The starting design was an antibody Fv set against a mostly helical patch of the regulatory protein zeste from Portunus trituberculatus.

Target, possibly a single domain of the protein: MITEVLVELVKEHFDVLNDKSTKFYALNKKAQAWQEIAGKFCDSTGHLKTPLQLHKIWENIKASRLATLKRPAAVGPLE

Starting design: VH: EVQLQQSGPELVKPGASVKISCKTSGYTSTTYNMYWVKQSLGKSLEWIGGNIGDGIYTTYKQFFKGKATLTVDKSSSTAYMELRSLTSEDSAVYYCARTLNPKVFPPAFWGQGTSVTVSS VL: DIVMTQSQKFMSTSVGDRVSVTCKSSQNVENDLAWYQQKPGQSPKALIYSASTRYSGVPDHFTGSGSGTDFTLTISNVQSADLAEYFCQQLDDPPATFGGGTKLEIK

Computed backbone of the complex, before any changes:
Amino acid sequence: MITEVLVELVKEHFDVLNDKSTKFYALNKKAQAWQEIAGKFCDSTGHLKTPLQLHKIWENIKASRLATLKRPAAVGPLE
Amino acid sequence: EVQLQQSGPELVKPGASVKISCKTSGYTSTTYNMYWVKQSLGKSLEWIGGNIGDGIYTTYKQFFKGKATLTVDKSSSTAYMELRSLTSEDSAVYYCARTLNPKVFPPAFWGQGTSVTVSS
Amino acid sequence: DIVMTQSQKFMSTSVGDRVSVTCKSSQNVENDLAWYQQKPGQSPKALIYSASTRYSGVPDHFTGSGSGTDFTLTISNVQSADLAEYFCQQLDDPPATFGGGTKLEIK
């Protein structure tokens, strides 16, 4: 339910969030995308989550799905 | 007027940890990048790492992974760097630096520096 | 890591002269290059970003130029207050490495 809302919001921003670039420009674009996701998440669910909290939740979702399904693109400290 | 105020000098023994703070005062904006820089006496500036997008992403120079931990508390406009397992090689002045304009990528504002001295 | 090289560690000049501080990157960093001034006992002060754009309040006798791998900070009509060390920094790709610095001496 709340997880499903987050997954759909990430899909809407996937081109930015899945960019493999390590450049500072790409990192700043990703950070901006999380700000937008946080605003939309609050509007849709009424739950206040920070961009950082939602990013952490998403990283946990990816780790669980990676363990089950293998691959999407790996992320490091830059992701 | 924008100012970055760092915590005061540290004189510590080898093996200890220190946590340096960097507080931004003055005009505020929505998204902040904070970078940390080391300068040993008489030497060049060395980029340690940075918090991107108020800490959503954190990047480190490889050498400083495991040595430094960079965090941000947006509610207090304060960034932190913790240095662990200190040795004499960690004795330096440490700077925080940031931009308050997301269109201006390099840091425009620098803290006053925090001296860390590791002595036996 | 991208290596930033300032080949001249020291430069000597006189008040009123023109000097050029050079900086080379080990790979193309586009225009993602900043210049800093550091006076003894002080924090670095930002001068130039995007290779050629001055920060607000920076005197217009500081001029940045170059792109890609070769960059220059030009100081025209050098003043005694320009006695400092000058650093370049690339901000294209982490880690955001600095050049080794160039100390400008006034004689």

Numbering runs sequentially along each chain and follows no antibody scheme. All structures and effects on binding were computed, and none was measured.

Heavy I56 and Y57 in CDR-H2 lay across the helical face around target A31, W34 and H55. Heavy I52 touched target L27 and N28, and heavy N33 hydrogen-bonded to that same asparagine. CDR-L3 followed the target loop at T22 and K23. Between these areas, target F24 sat among heavy Y35, heavy W47, light P94 and light A96.

## Round 1: heavy Y57R + light D92R

Predicted binding after heavy Y57R + light D92R was sharply reduced. Heavy Y57 had lain against target L27, K30, A31, W34 and H55, with a hydrogen bond to the tryptophan, while light D92 had formed a salt bridge with target K23. The variant could not be placed reliably. Both arginines would bring positive charge near target lysines, a plausible penalty, though their effects could not be separated.

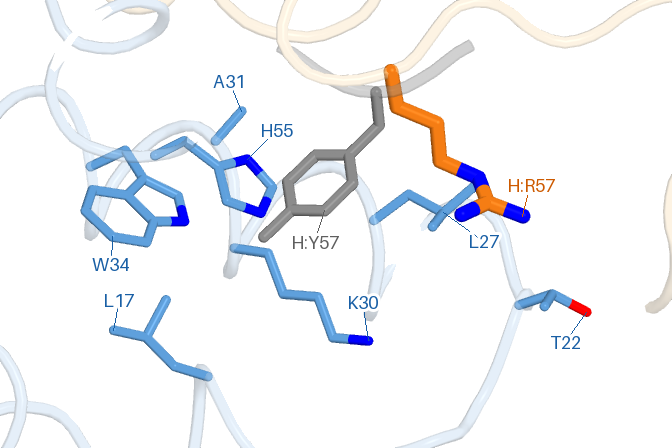
Heavy Y57R, with the old side chain in gray, the new one in orange, and target residues including L27, K30, W34 and H55 in blue. Dashes in these pictures mark polar contacts in a single prediction; only those that persist from model to model count as bonds in the text.

## Round 2: heavy I52K + light D93Y

Heavy I52K + light D93Y was predicted to strongly disfavor binding. Heavy I52 had rested on target L27 and N28, and light D93 had hydrogen-bonded to target T22. No dependable arrangement emerged to show new contacts. A charge at a nonpolar contact, a bulky ring replacing a small polar partner, or both may have been responsible.

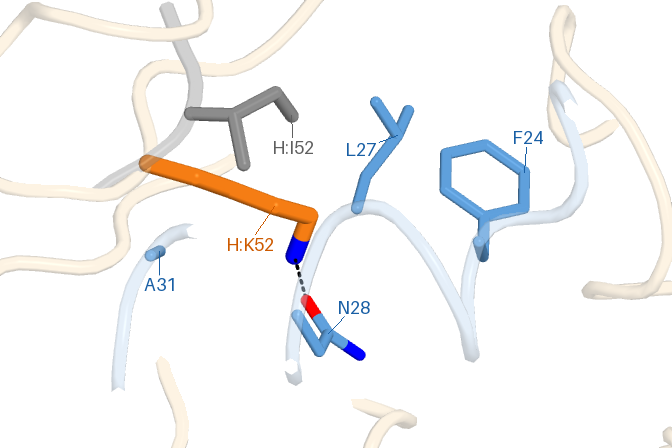
Heavy I52K beside target F24, L27, N28 and A31.

## Round 3: heavy Y35G + light A96W

With heavy Y35G + light A96W, modelled binding came out far weaker than for the working design. Both original residues had flanked target F24, from CDR-H1 and CDR-L3, and the variant's placement was uncertain. Glycine may have removed one wall of the pocket while tryptophan crowded another.

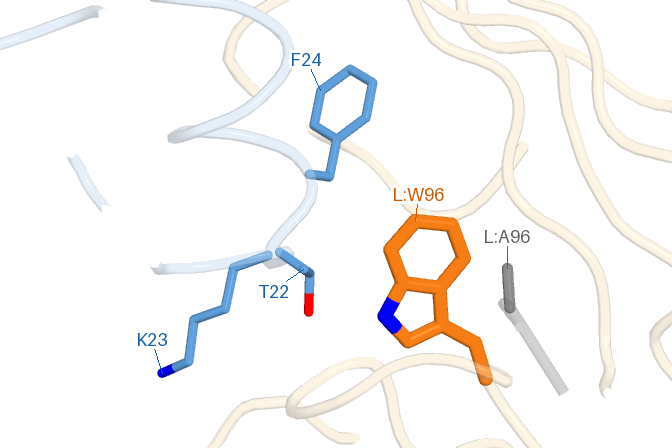
Light A96W beside target T22, K23 and F24.

## Round 4: light P94M

Computed binding after light P94M was reduced. The CDR-L3 proline had touched target K23 and F24. Methionine contacted target T22, F24 and L27 and made a main-chain hydrogen bond with T22, against which light D93 also settled. Apart from the lost contact with target K23, these changes looked favorable and did not explain the decline.

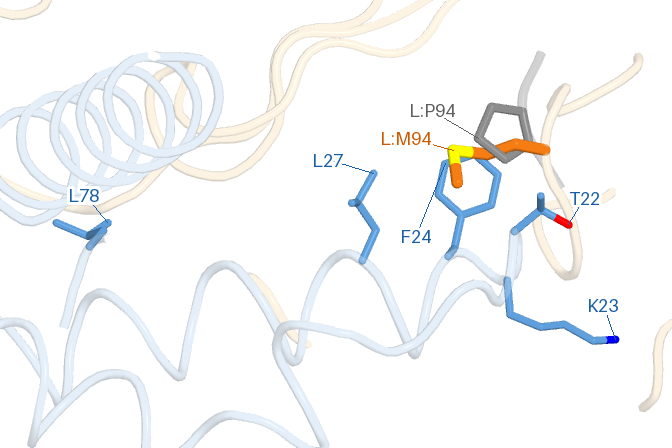
Light P94M among target T22, K23, F24 and L27.

## Round 5: heavy N33Y + heavy I52V

Heavy N33Y + heavy I52V disfavored binding in the prediction. At heavy 33 in CDR-H1, tyrosine traded the hydrogen bond to target N28 for contact with target F24. Valine at heavy 52 still met target L27 and N28. The cost could have come from the added ring or from a looser fit of the shorter valine.

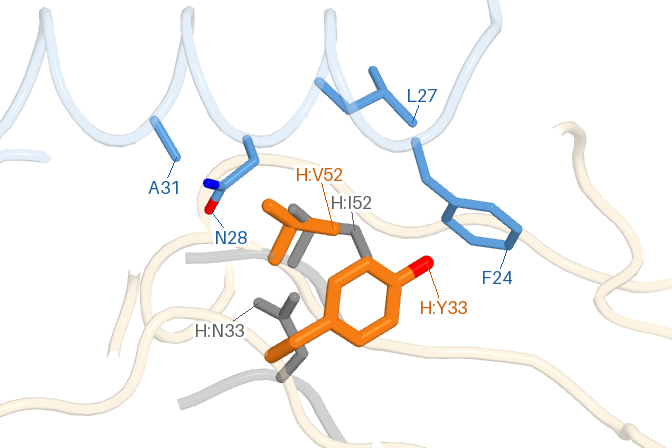
Heavy N33Y + heavy I52V near target F24, L27, N28 and A31.

## Round 6: light L91W

With light L91W, predicted binding came out stronger than for the working design. Leucine in CDR-L3 had only grazed target F24, whereas tryptophan packed against it. Heavy F105 also gained contact with target Y25. The larger ring probably filled spare room around the target phenylalanine. Light L91W was carried forward.

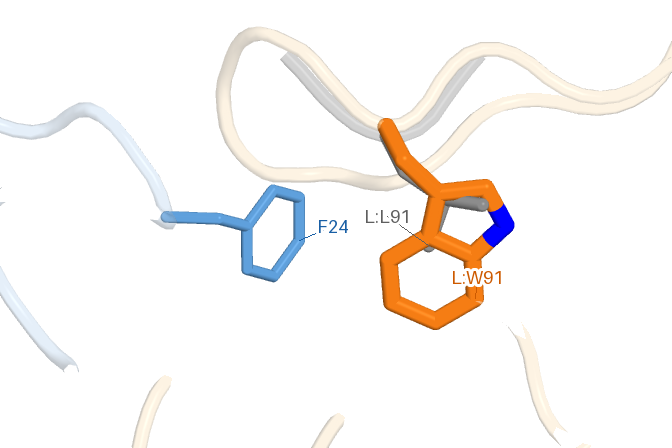
Light L91W next to target F24.

## Round 7: light P94Q

Modelled binding after light P94Q improved. Glutamine gave up proline's contact with target K23 but stayed against F24, and it bonded to the backbone of target T22 through both its main chain and its side chain. Light D93 gained packing with target T22 and K23 and a hydrogen bond to the latter's backbone.

Methionine had also made the main-chain bond, so the side-chain amide seemed the likelier advantage, although methionine was tried before light W91 was present. Light P94Q joined the working design.

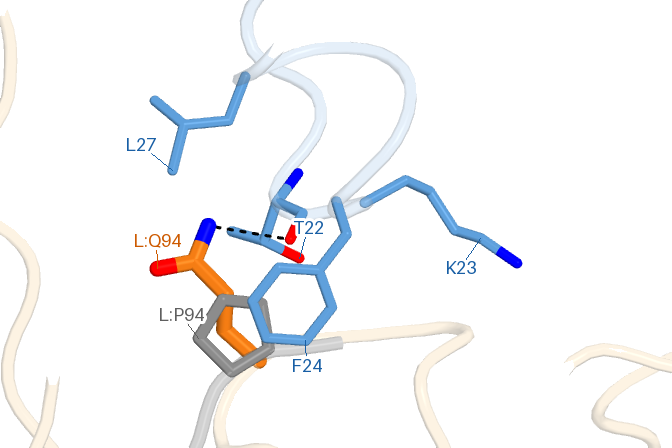
Light P94Q with target T22, K23, F24 and L27.

## Round 8: heavy F105Y

Heavy F105Y in CDR-H3 had a neutral influence on predicted binding. Either ring lay against target F24, Y25 and N28, and the added hydroxyl found no hydrogen-bond partner on the target. The shared aromatic surface appeared sufficient, and phenylalanine stayed.

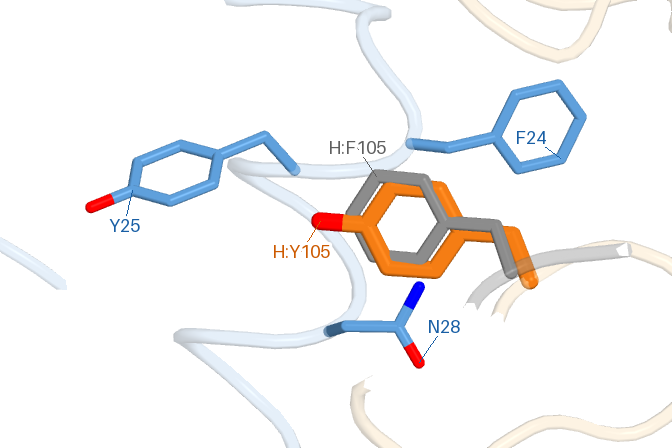
Heavy F105Y beside target F24, Y25 and N28.

## Round 9: light W91L

With light W91L, computed binding came out weaker than for the working design. The restored leucine scarcely reached target F24, and heavy F105 lost its contacts with target F24 and Y25. Together with round 6, this suggested that tryptophan both covered the target ring and helped position CDR-H3. Light W91 was retained.

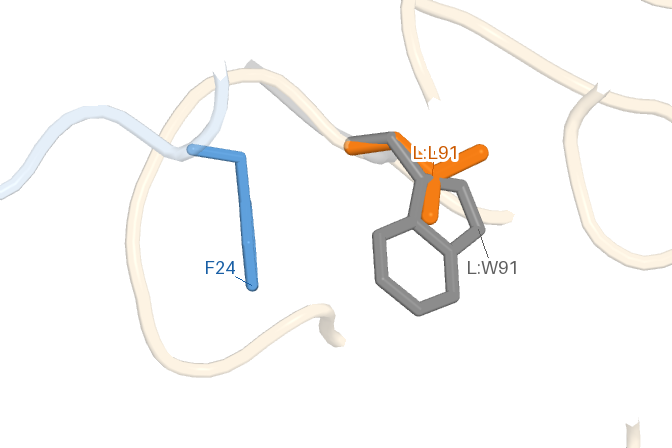
Light W91L next to target F24.

## Round 10: heavy N33S

Predicted binding after heavy N33S was essentially unchanged. Serine only brushed target N28, where asparagine had made a hydrogen bond, and the main-chain bond between light Q94 and target T22 also disappeared. Neither bond seemed essential in this setting. The working design kept asparagine.

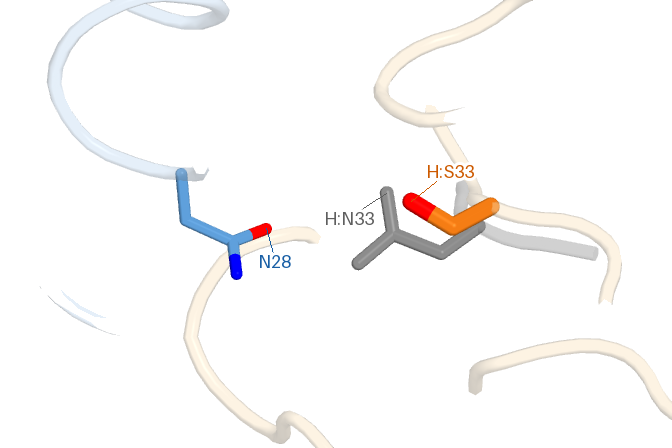
Heavy N33S near target N28.

## Round 11: light D92G

Light D92G in CDR-L3 was computed to disfavor binding. Aspartate had supplied packing and a salt bridge to target K23, plus a main-chain hydrogen bond with target F24. Glycine hardly met either residue. Light Q94 gained contact with target T22, but light D93 lost its packing against target K23, and heavy T31 lost a hydrogen bond to target Q35. Glycine's flexibility may have loosened the loop, and the substitution was dropped.

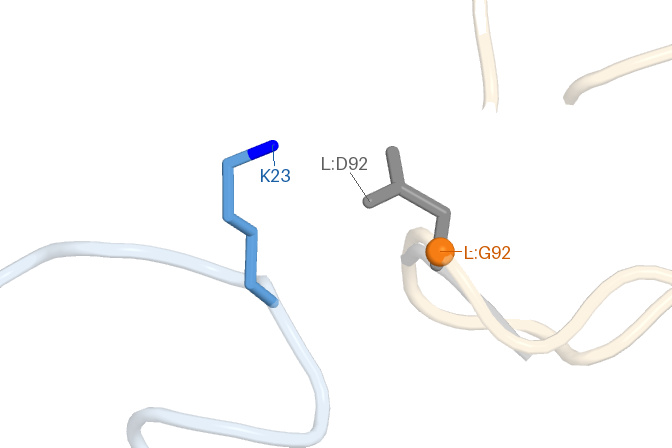
Light D92G beside target K23.

## Round 12: heavy P102L + light D92I

With heavy P102L + light D92I, modelled binding came out stronger than for the working design. In CDR-H3, proline had made a backbone hydrogen bond to target N28. Leucine made one to target Q32 instead and rested against A31 and Q32, plausibly covering more of the helix. Light I92 lost the packing and salt bridge with target K23 but preserved the main-chain bond with target F24.

Elsewhere, heavy Y35 regained a contact with target F24 that had lapsed, heavy Y57 left target A31, and light D93 lost its bond to the target K23 backbone. This round alone could not apportion the gain. Both substitutions were carried forward.

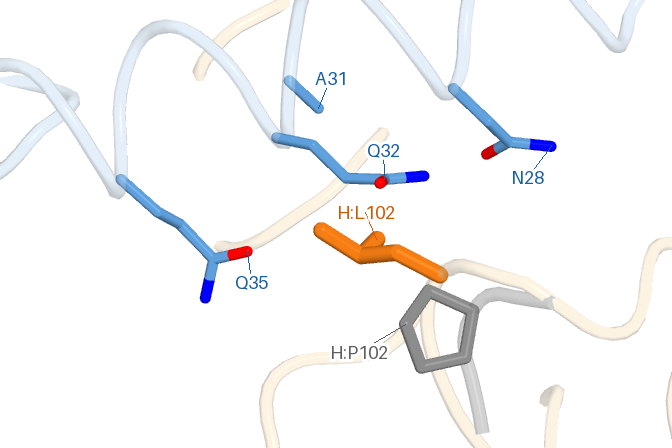
Heavy P102L along target N28, A31, Q32 and Q35.

## Round 13: heavy Y35K

Computed binding after heavy Y35K was greatly reduced. Tyrosine had bordered target F24, while lysine held no consistent target contact. The backbone bond of heavy L102 moved from target Q32 to N28, and heavy I56 lost contact with target A31 and a backbone bond to target H55. A charge in the nonpolar pocket probably unsettled the wider interface. Tyrosine stayed.

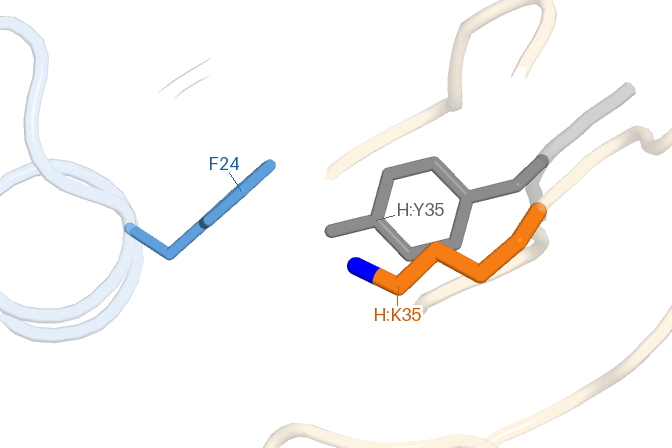
Heavy Y35K near target F24.

## Round 14: heavy Y35N + heavy L102T

Heavy Y35N + heavy L102T was predicted to disfavor binding. Asparagine lost tyrosine's contact with target F24, and threonine exchanged leucine's hold on target A31 and Q32 for a backbone bond to target N28. Heavy Y57 returned to target A31, but the hydrogen bonds from heavy T31 and N33 to target Q35 and N28 were lost. Reduced nonpolar surface at either site could account for the result, and neither substitution was kept.

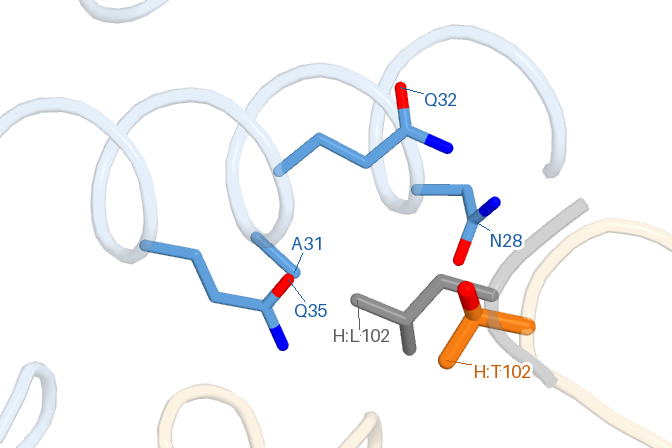
Heavy L102T along target N28, A31, Q32 and Q35.

## Round 15: heavy L102P

With heavy L102P, predicted binding came out weaker than for the working design. Proline gave up target A31 and Q32 and returned to the backbone bond with target N28. Heavy Y57 regained target A31, but heavy I56 lost it, and heavy Y35 came away from target F24. Because light I92 remained, this reversal isolated a benefit from leucine, probably its reach along the helix. Heavy L102 was retained.

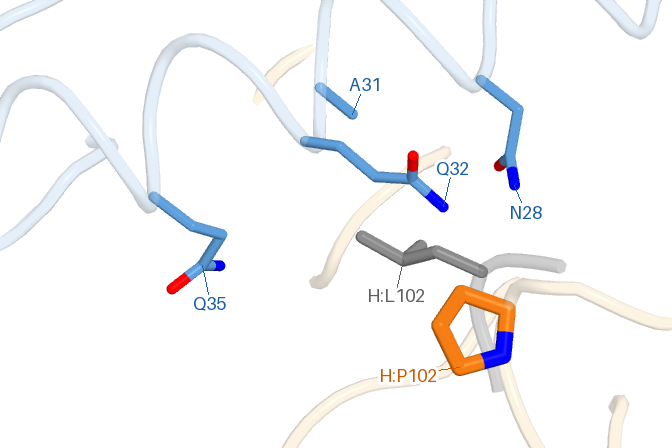
Heavy L102P along target N28, A31, Q32 and Q35.

## The final design

The best design came from round 12 and carried heavy P102L + light L91W + light D92I + light P94Q. Its predicted binding was far better than that of the starting design, and its interface was modelled with confidence.

Final design: VH: EVQLQQSGPELVKPGASVKISCKTSGYTSTTYNMYWVKQSLGKSLEWIGGNIGDGIYTTYKQFFKGKATLTVDKSSSTAYMELRSLTSEDSAVYYCARTLNLKVFPPAFWGQGTSVTVSS VL: DIVMTQSQKFMSTSVGDRVSVTCKSSQNVENDLAWYQQKPGQSPKALIYSASTRYSGVPDHFTGSGSGTDFTLTISNVQSADLAEYFCQQWIDQPATFGGGTKLEIK

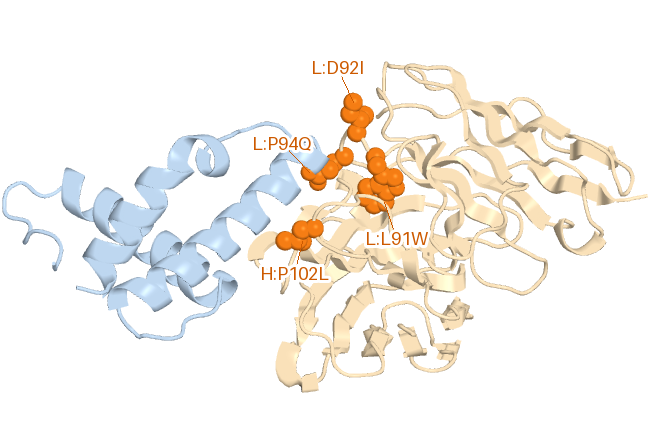
The whole final complex, with the target in pale blue, the binder in pale orange, and side chains that differ from the start as orange spheres.

## What the target wants

The predictions favored an aromatic enclosure for target F24, built from heavy Y35, W47 and F105 and light W91, with the small light A96 alongside. Tryptophan was preferred to leucine at light 91, while heavy 105 accepted phenylalanine or tyrosine.

On the helices, they favored leucine at heavy 102 against target A31 and Q32. Heavy I52, I56 and Y57 covered the face spanning target L27, W34 and H55, although none was varied alone. Heavy 33 tolerated either asparagine or serine.

Along the target loop, they favored glutamine at light 94, whose amide reached the backbone of target T22, with light D93 bonding nearby. At light 92, keeping the main-chain bond to target F24 appeared more useful than keeping the salt bridge, though isoleucine was never shown to help by itself.

The predictions argued against lysine at heavy 35, proline at heavy 102, glycine at light 92 and methionine at light 94. On the less certain evidence of paired substitutions, they also discouraged positive charge at heavy 52, heavy 57 or light 92, large rings at heavy 33, light 93 or light 96, and smaller side chains at heavy 35 or heavy 102.